Substitutions in an antibody Fv against ThiamineS protein

The target is ThiamineS protein from Geobacteraceae: MELDIALFAGLRCANPDLPCCGETGFRLEVPSGTTIRALRDMLGIDPAIPLLVMVNNHHEPEESVLRADDRVAMFPPIGGG

The starting Fv, numbered sequentially along each chain: VH: EVQLQQSGPELVQPGASVKISCKTSGYTYKYIIMHWVKQSHGKSLEWIGGIDLYFGTASYKQSFKDKATLTVDKSSSTAYMELNSLTSEDSAVYYCATRGFYYWGQGTLVTVSA VL: DILLTQSPAILSVSPGERVSFSCRASQSVDDKLHWFQQRINGSPRLLIEYANELASGIPSRFSGSGSGTDFTLTINSVESEDIADYYCQQRKGDLWTFGSGTKLEIK

Structure prediction before any mutation:
């Protein structure tokens, strides 16, 4: 399935094994059943960093399963932690 | 250079099974999807399904769910497609493709003898 | 399933001519429409991604346009190496399909 991904505020695709490496807005192919947590791992974003993740403009927990054509936005922690 | 090397042609009897391999070389991805495509003689291409080489999670076009089984061997960077209960309608060239269909294998001819 | 209808089935042109290939989807696929070339005895080769994005290594004489249901692949000056079958593919949702193909012949 394909996803539309937007990374904000200095976040970038950090996985050199993906065509998105270094990009902040891109389309990405993932297996059906991919969770938000698995997507973060694929992008090379440290799992210890708390992120705000929005799926189609709604906040979703990391265990949420993504669907085809989902728009996923990731934001780093806002000030002070 | 990324290369996809498929196993050689297969001549099989109706009702048998066949297992086709597709080995990646030249680049290793943790989250690469290997796709499988059928092309019957003189006909268009049909997407069969895809498999994640890291987790082994497969997805299938509905019409192929009972025909094809996709598996992977991570240690050899090899994807497999098994076709069961073969009939003459399964005679085709089968391709593997990856990275958004940028890279294609050379094709594997499967011929089901009458 | 989303049906992709390619027309015409055969295009016959002279070298240097401009040629256009049509792909029509039975329902909107947004911009998730891709184009492939397949030469005789060859594997498919990606030409255009997402309706209009030229794939890496593809000559600039190839271009794509359209969105929704009507899509066009164009070769602005056909060369003899362009003799091939051309297929469109849609990748919206989970039900990915290919078109029936158009054969390009050089006179």
């Amino acid at each position: 399935m394909e996803l539309d991904i937007a990374l904000f505020a200095g976040l970038r695709c950090a996985n050199p094994d993906l065509p998105c490496c270094g990009e902040t807005g891109f389309r990405l192919e993932v297996p059906s059943g991919t969770t938000i947590r698995a997507l973060r791992d694929m992008l090379g974003i440290d799992p210890a960093i708390p992120l705000l993740v929005m799926v189609n403009n709604h906040h979703e927990p990391e265990e949420s399963v993504l669907r085809a054509d989902d728009r996923v936005a990731m934001f780093p922690p806002i000030g002070g932690g | 250079e990324v290369q996809l090397q498929q196993s050689g042609p297969e001549l099989v009897q109706p009702g048998a099974s066949v297992k086709i391999s597709c080995k990646t070389s030249g680049y290793t991805y943790k989250y690469i999807i290997m796709h499988w495509v059928k092309q019957s003689h003189g006909k268009s291409l049909e997407w069969i399904g895809g498999i994640d080489l890291y987790f082994g999670t497969a997805s299938y076009k509905q019409s192929f769910k009972d025909k094809a089984t996709l598996t992977v061997d991570k240690s050899s960077s090899t994807a497999y497609m098994e076709l069961n209960s073969l009939t003459s309608e399964d005679s085709a060239v089968y391709y593997c493709a990856t990275r958004g269909f940028y890279y294609w294998g050379q094709g594997t001819l499967v011929t089901v003898s009458a | 399933d989303i049906l992709l209808t390619q027309s015409p089935a055969i295009l016959s042109v002279s070298p240097g001519e401009r040629v256009s290939f049509s792909c029509r989807a039975s329902q909107s696929v947004d911009d998730k429409l891709h184009w492939f070339q397949q030469r005789i005895n060859g594997s498919p080769r990606l030409l255009i991604e997402y309706a209009n994005e030229l794939a890496s290594g593809i000559p600039s004489r190839f271009s794509g346009s359209g969105s929704g249901t009507d899509f066009t692949l164009t070769i602005n000056s056909v060369e003899s190496e362009d003799i091939a079958d051309y297929y469109c593919q849609q990748r919206k949702g989970d039900l990915w399909t290919f078109g029936s193909g158009t054969k390009l012949e050089i006179k």

All structures and binding outcomes here are computed predictions, not assay results.

1. The first mutant combines heavy G100Q, heavy Y102K and light K92R. Heavy Gly100 grazes target Glu29, light Lys92 grazes target Asp69, and heavy Tyr102 has no stable contact. Prediction places the mutant above the starting design, making it the parent. Heavy Gln100 hydrogen-bonds to target Glu2 and packs against Glu29, plausibly explaining the gain, although the other substitutions may contribute.

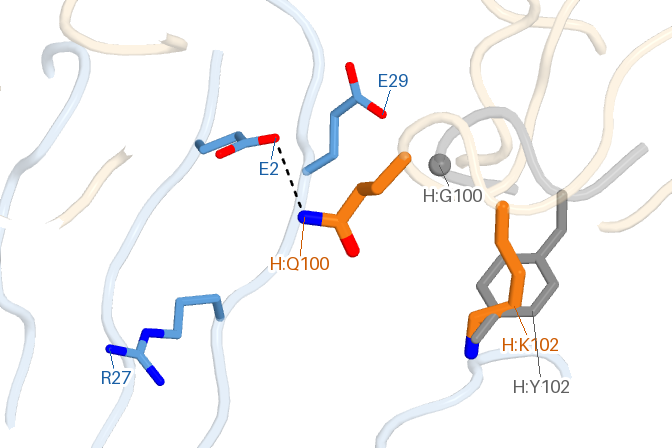
Heavy G100Q and Y102K with target Glu2, Arg27 and Glu29; old side chains are gray, new ones orange and target residues blue. Only one of the repeated predictions is pictured each time, with dashes for its possible hydrogen bonds; some don't hold up in repeat predictions, and the text doesn't count them.

2. Heavy Q100N shortens the glutamine contacting target Glu2 and Glu29. Relative to the parent, it is expected to impair binding. Asparagine only brushes those glutamates, suggesting that the amide needs glutamine's extra methylene to reach its partner.

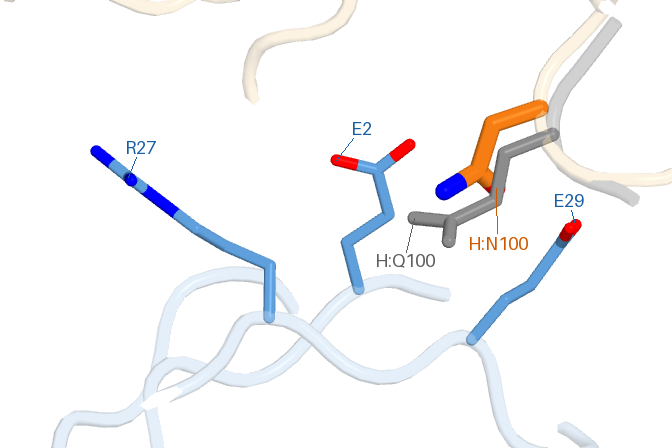
Heavy Q100N with target Glu2, Arg27 and Glu29.

3. Heavy T28V, L53N and T57N replace residues without stable target contacts in the parent. If they are applied, predicted binding goes up, and this mutant becomes the parent. The new residues also lack stable contacts, but heavy Tyr54 now meets target Met42 and heavy Phe55 meets target Pro31, while light Glu53 loses its salt bridge to target Arg27. The benefit may come from loop repositioning.

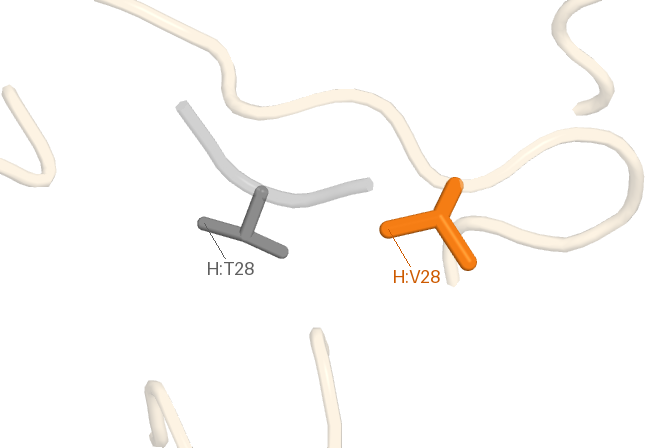
Heavy T28V, with the old binder overlaid on the new pose and no target residue close enough to draw.

4. Heavy Y54D accompanies light G93S and D94R. Heavy Tyr54 rests against target Met42, the light Gly93 backbone hydrogen-bonds to target Asp69, and light Asp94 skims target Met1, Ser32 and Ala68. Carrying these, the Fv is predicted to attach far less firmly. No reliable complex emerges, so contacts cannot explain why.

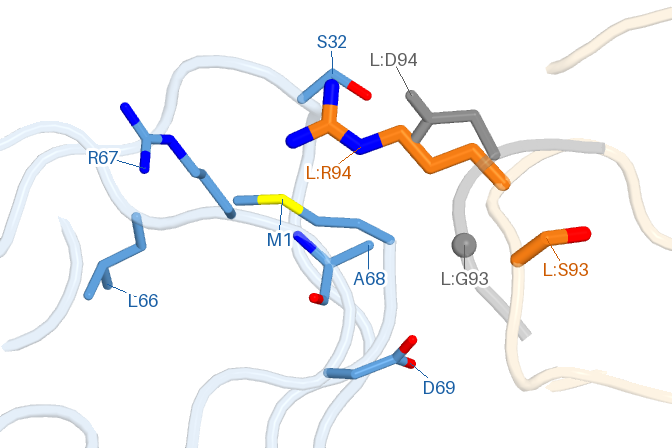
Light D94R and G93S, overlaid on the parent's pose, with target Met1, Ser32, Ala68 and Asp69.

5. Heavy Y29F removes the hydroxyl from a ring lying against target Asp17. Put simply, it makes the modelled Fv stick more tightly, and it is kept. The phenylalanine has no stable target contact, but heavy Tyr31 now packs against Asp17, suggesting an indirect benefit through loop arrangement.

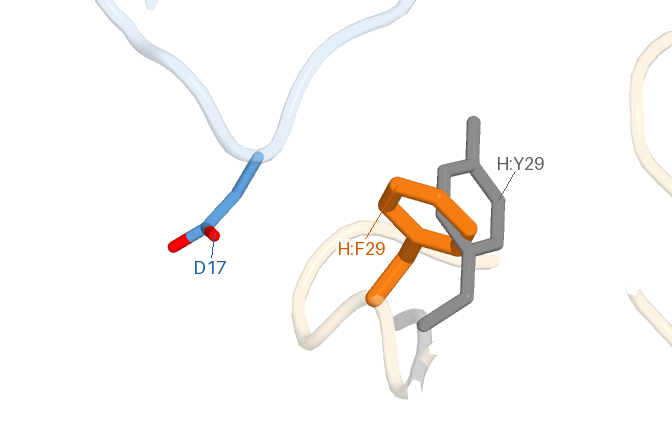
Heavy Y29F with target Asp17, the old binder overlaid on the new pose.

6. Heavy Y54S joins light D31E and K32R. Heavy Tyr54 touches target Met42, while light Asp31 and Lys32 form salt bridges with target Arg27 and Asp69, respectively. Prediction ranks this mutant below the parent. Light Arg32 bridges target Asp4 and Asp69, but light Glu31 leaves Arg27 and approaches Asp4, and heavy Ser54 loses Met42. Repulsion and lost contacts probably outweigh the added bridge.

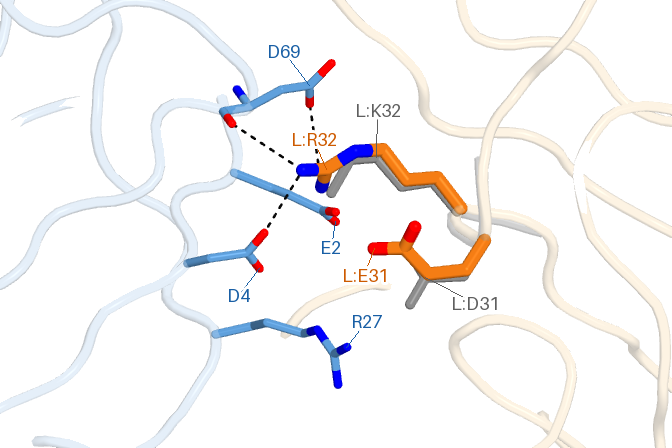
Light K32R and D31E with target Glu2, Asp4, Arg27 and Asp69.

7. Heavy R99I comes with light G93S and D94M. Heavy Arg99 lies against target Pro19, light Gly93 bonds to target Asp69, and light Asp94 only skims the surface. The set is expected to be highly detrimental to binding. The pose is too uncertain to reveal a cause.

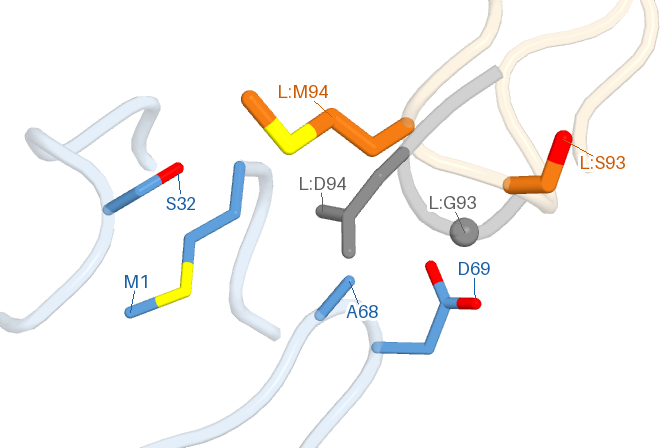
Light D94M and G93S, overlaid on the parent's pose, with target Met1, Ser32, Ala68 and Asp69.

8. Heavy Y31R replaces a ring covering target Asp17 and Leu18. If it is applied, computed binding goes down. The arginine touches target Met42 and makes a backbone hydrogen bond with Asp17, but leaves Leu18, and heavy Tyr54 and Phe55 lose packing. Although heavy Phe29 and Lys30 gain contacts, an aromatic ring apparently suits this partly nonpolar patch better.

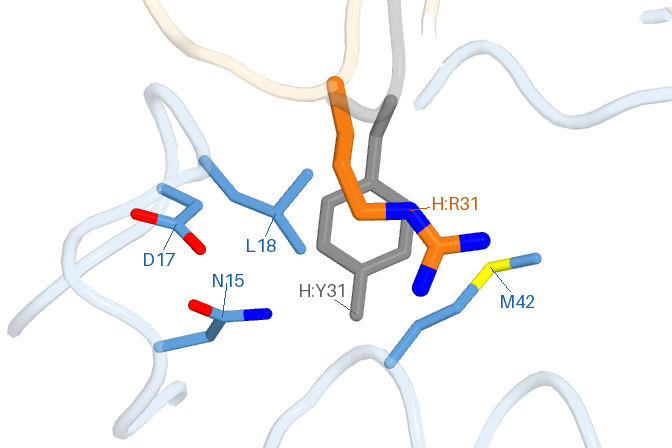
Heavy Y31R with target Asn15, Asp17, Leu18 and Met42.

9. Heavy F29Y accompanies light G93E and D94K. Of the old residues, only light Gly93 has a firm contact, with target Asp69. So altered, the Fv is predicted to attach much less firmly. None of the replacements holds a contact, and light Lys32 loses its packing against Asp69. Placing glutamate near that aspartate may be unfavorable.

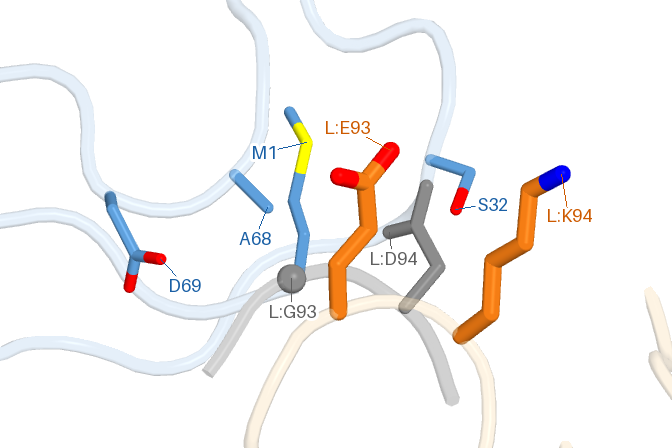
Light G93E and D94K with target Met1, Ser32, Ala68 and Asp69.

10. Heavy F55W joins light R91N and W96L. Heavy Phe55 touches target Pro31; light Arg91 and Trp96 pack against target Glu2, the arginine also forming a salt bridge. In short, the modelled Fv sticks far less tightly. Heavy Trp55 shifts to target Met42, light Leu96 loses contact, and light Asn91 offers Glu2 only a hydrogen bond, probably a poor exchange for charge pairing.

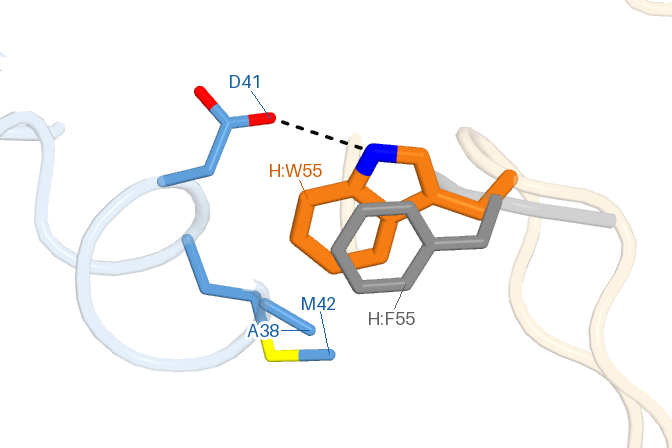
Heavy F55W with target Ala38, Asp41 and Met42, the old binder overlaid on the new pose.

11. Heavy Y31W, D52Y and F55H change the tyrosine on target Asp17 and Leu18, and the aspartate and phenylalanine on target Pro31. Prediction puts the mutant far below the parent. Heavy Trp31 adds target Met42 and heavy Tyr52 retains Pro31, but heavy His55 and Ile33 lose that proline, and light Lys32 loses its Asp69 bridge. Crowding around the proline may contribute.

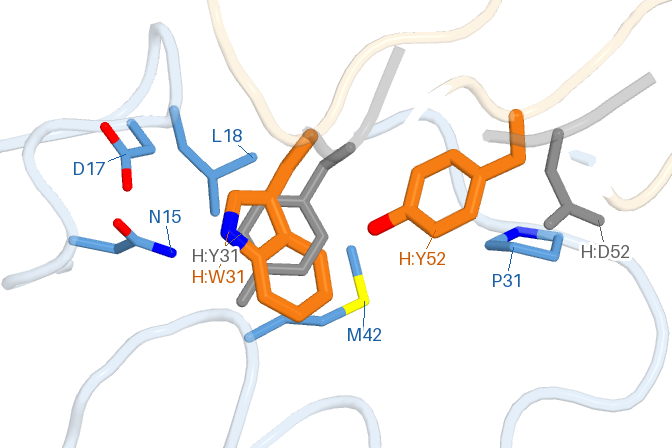
Heavy Y31W and D52Y with target Asp17, Leu18, Pro31 and Met42.

12. Heavy I32A, heavy M34I and light D30K alter residues without lasting target contacts. They are expected to benefit binding, and this mutant becomes the parent. The replacements also stay off the target, while heavy Tyr31 gains target Asn15 and light Trp96 leaves target Glu2. A subtle reshaping of heavy CDR1 is one possible explanation.

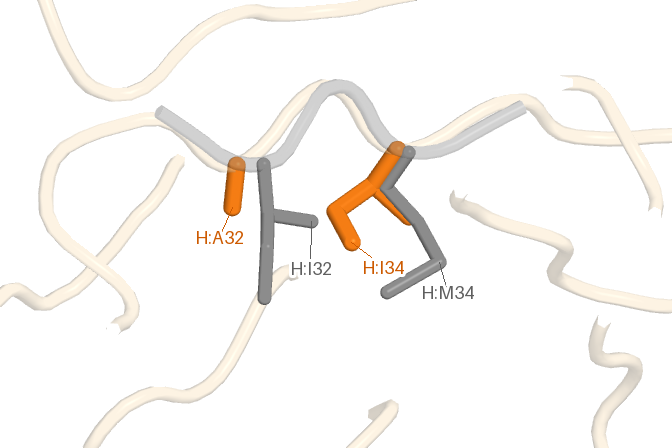
Heavy I32A and M34I, with no target residue near enough to draw.

13. Heavy Y31F and R99Y accompany light D94E. Heavy Tyr31 hydrogen-bonds to target Asn15 and covers Asp17, Leu18 and Met42; heavy Arg99 touches target Pro19; light Asp94 grazes target Met1 and Ala68. With these applied, predicted binding drops sharply. Light Glu94 bonds to target Ser32, but heavy Phe31 keeps only Leu18 and Met42, and heavy Tyr99 scarcely reaches the target. The missing hydroxyl may explain part of the loss.

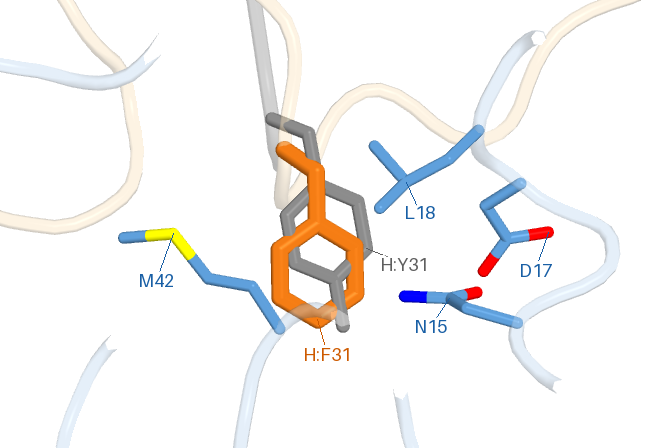
Heavy Y31F with target Asn15, Asp17, Leu18 and Met42.

14. Heavy V28T, heavy Y54D and light G93S replace residues contacting target Asp17, Met42 and Asp69, respectively. Carrying them, the Fv is expected to attach far less firmly. Light Ser93 preserves the backbone hydrogen bond, whereas both heavy positions disengage, pointing toward lost nonpolar packing without clearing the serine.

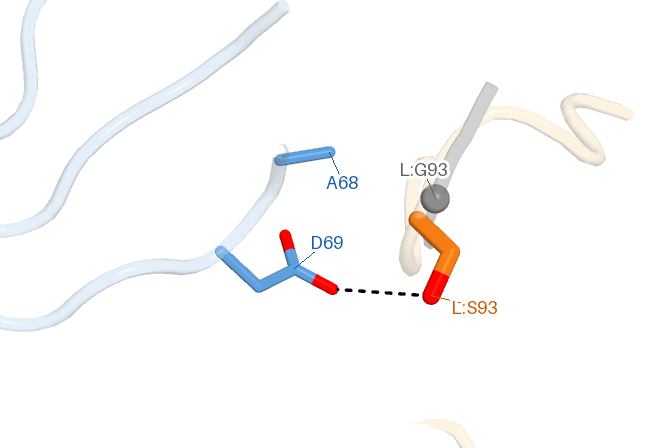
Light G93S with target Ala68 and Asp69.

15. Light R92Y replaces an arginine that brushes target Asp69. Put simply, the modelled Fv sticks about as before, and the parent stays. The tyrosine packs against Asp69 and light Trp96 regains target Glu2, but light Lys32 loses its Asp69 packing, so the effects may cancel.

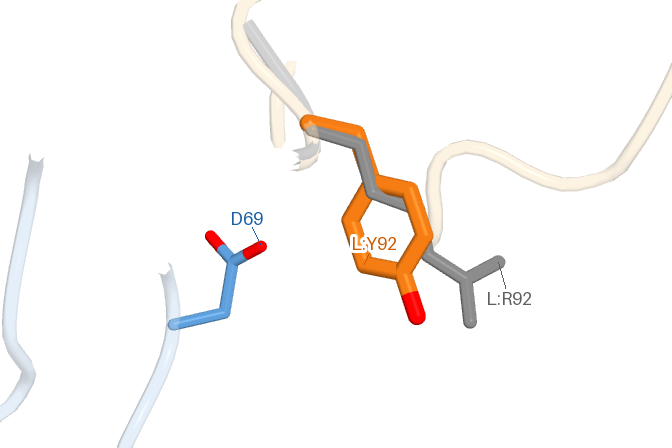
Light R92Y with target Asp69.

16. Heavy I33V, N57F and Q100L come together. The isoleucine spans target Glu29, Val30 and Pro31, the asparagine grazes target Ser32, and the glutamine engages target Glu2 and Glu29. Prediction places this mutant far below the parent. Heavy Phe57 packs against Ser32, but heavy Val33 and Leu100 retain only Glu29. Reduced packing and the lost hydrogen bond to Glu2 are likely costs.

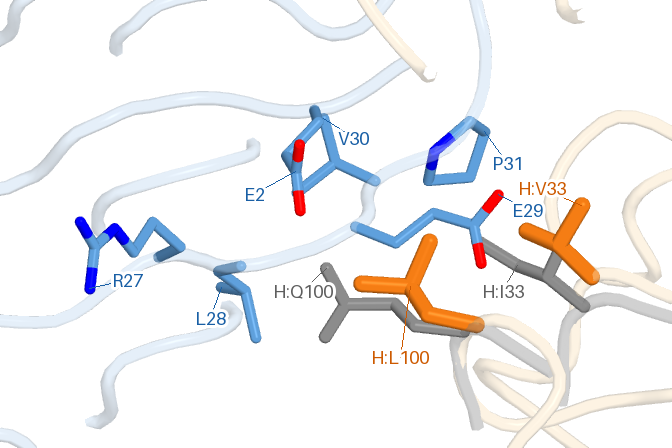
Heavy Q100L and I33V with target Glu2, Glu29, Val30 and Pro31.

17. Heavy Y31V and I33K join light D31H. The old residues engage the target's Leu18 patch, Glu29 to Pro31 stretch and Arg27, respectively. The combination is expected to be severely detrimental to binding. No dependable pose results, so disruption of these anchors remains only a plausible cause.

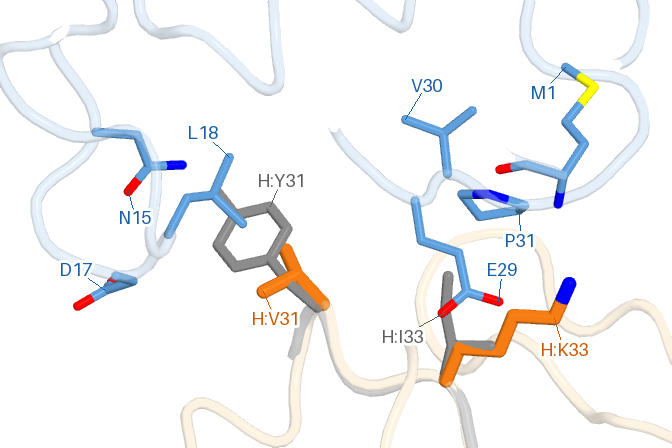
Heavy Y31V and I33K, overlaid on the parent's pose, with target Asp17, Leu18, Glu29 and Pro31.

18. Heavy Y31W accompanies light Y50Q and D94L. Heavy Tyr31 bonds to target Asn15, light Tyr50 bonds to target Glu2 and lies against Arg27, and light Asp94 grazes target Met1 and Ala68. If these are applied, computed binding goes down. Light Leu94 packs against Met1 and Ala68, but both tyrosines' hydrogen bonds disappear, as does the light Asp31 bridge to Arg27. These polar losses probably dominate.

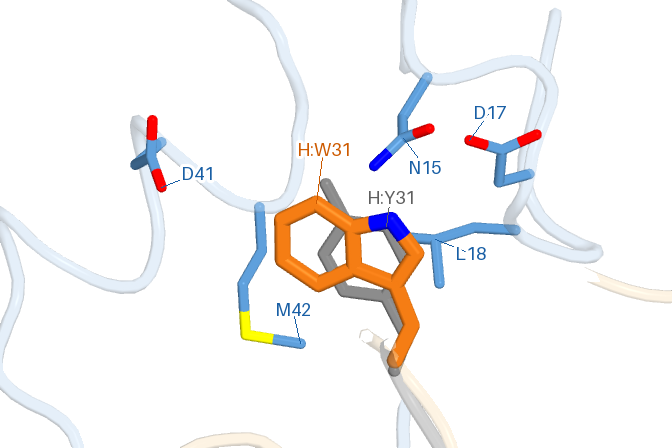
Heavy Y31W with target Asn15, Asp17, Leu18 and Met42.

The best design is mutant 12, predicted to bind far better than the start. It carries heavy T28V, Y29F, I32A, M34I, L53N, T57N, G100Q and Y102K, plus light D30K and K92R.

Its sequence: VH: EVQLQQSGPELVQPGASVKISCKTSGYVFKYAIIHWVKQSHGKSLEWIGGIDNYFGNASYKQSFKDKATLTVDKSSSTAYMELNSLTSEDSAVYYCATRQFKYWGQGTLVTVSA VL: DILLTQSPAILSVSPGERVSFSCRASQSVKDKLHWFQQRINGSPRLLIEYANELASGIPSRFSGSGSGTDFTLTINSVESEDIADYYCQQRRGDLWTFGSGTKLEIK

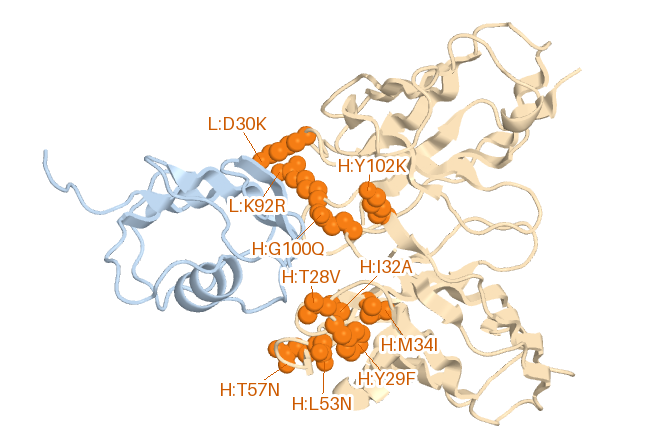
The final complex, with the target pale blue, the Fv pale orange and substituted side chains as orange spheres.

The predictions favor heavy-chain packing beside a largely light-chain polar network. Single substitutions support glutamine over asparagine at heavy 100, reaching target Glu2; tyrosine over arginine at heavy 31, covering the target's Leu18 patch; and phenylalanine over tyrosine at heavy 29, apparently acting indirectly. Light 92 accepts arginine or tyrosine.

The remaining preferences rest on combined substitutions and are less certain. Target Pro31 and Met42 favor nonpolar cover from heavy Ile33, Tyr54 and Phe55. The target's charges favor complementary partners: light Arg91 and Tyr50 for Glu2, light Lys32 for Asp4 and Asp69, and light Asp31 for Arg27. Light Gly93 is best retained, since every mutant changing it fares far worse in prediction. The predictions disfavor shrinking the packing residues, removing hydrogen-bond donors around target Glu2, and bringing acidic side chains toward target Asp4 or Asp69.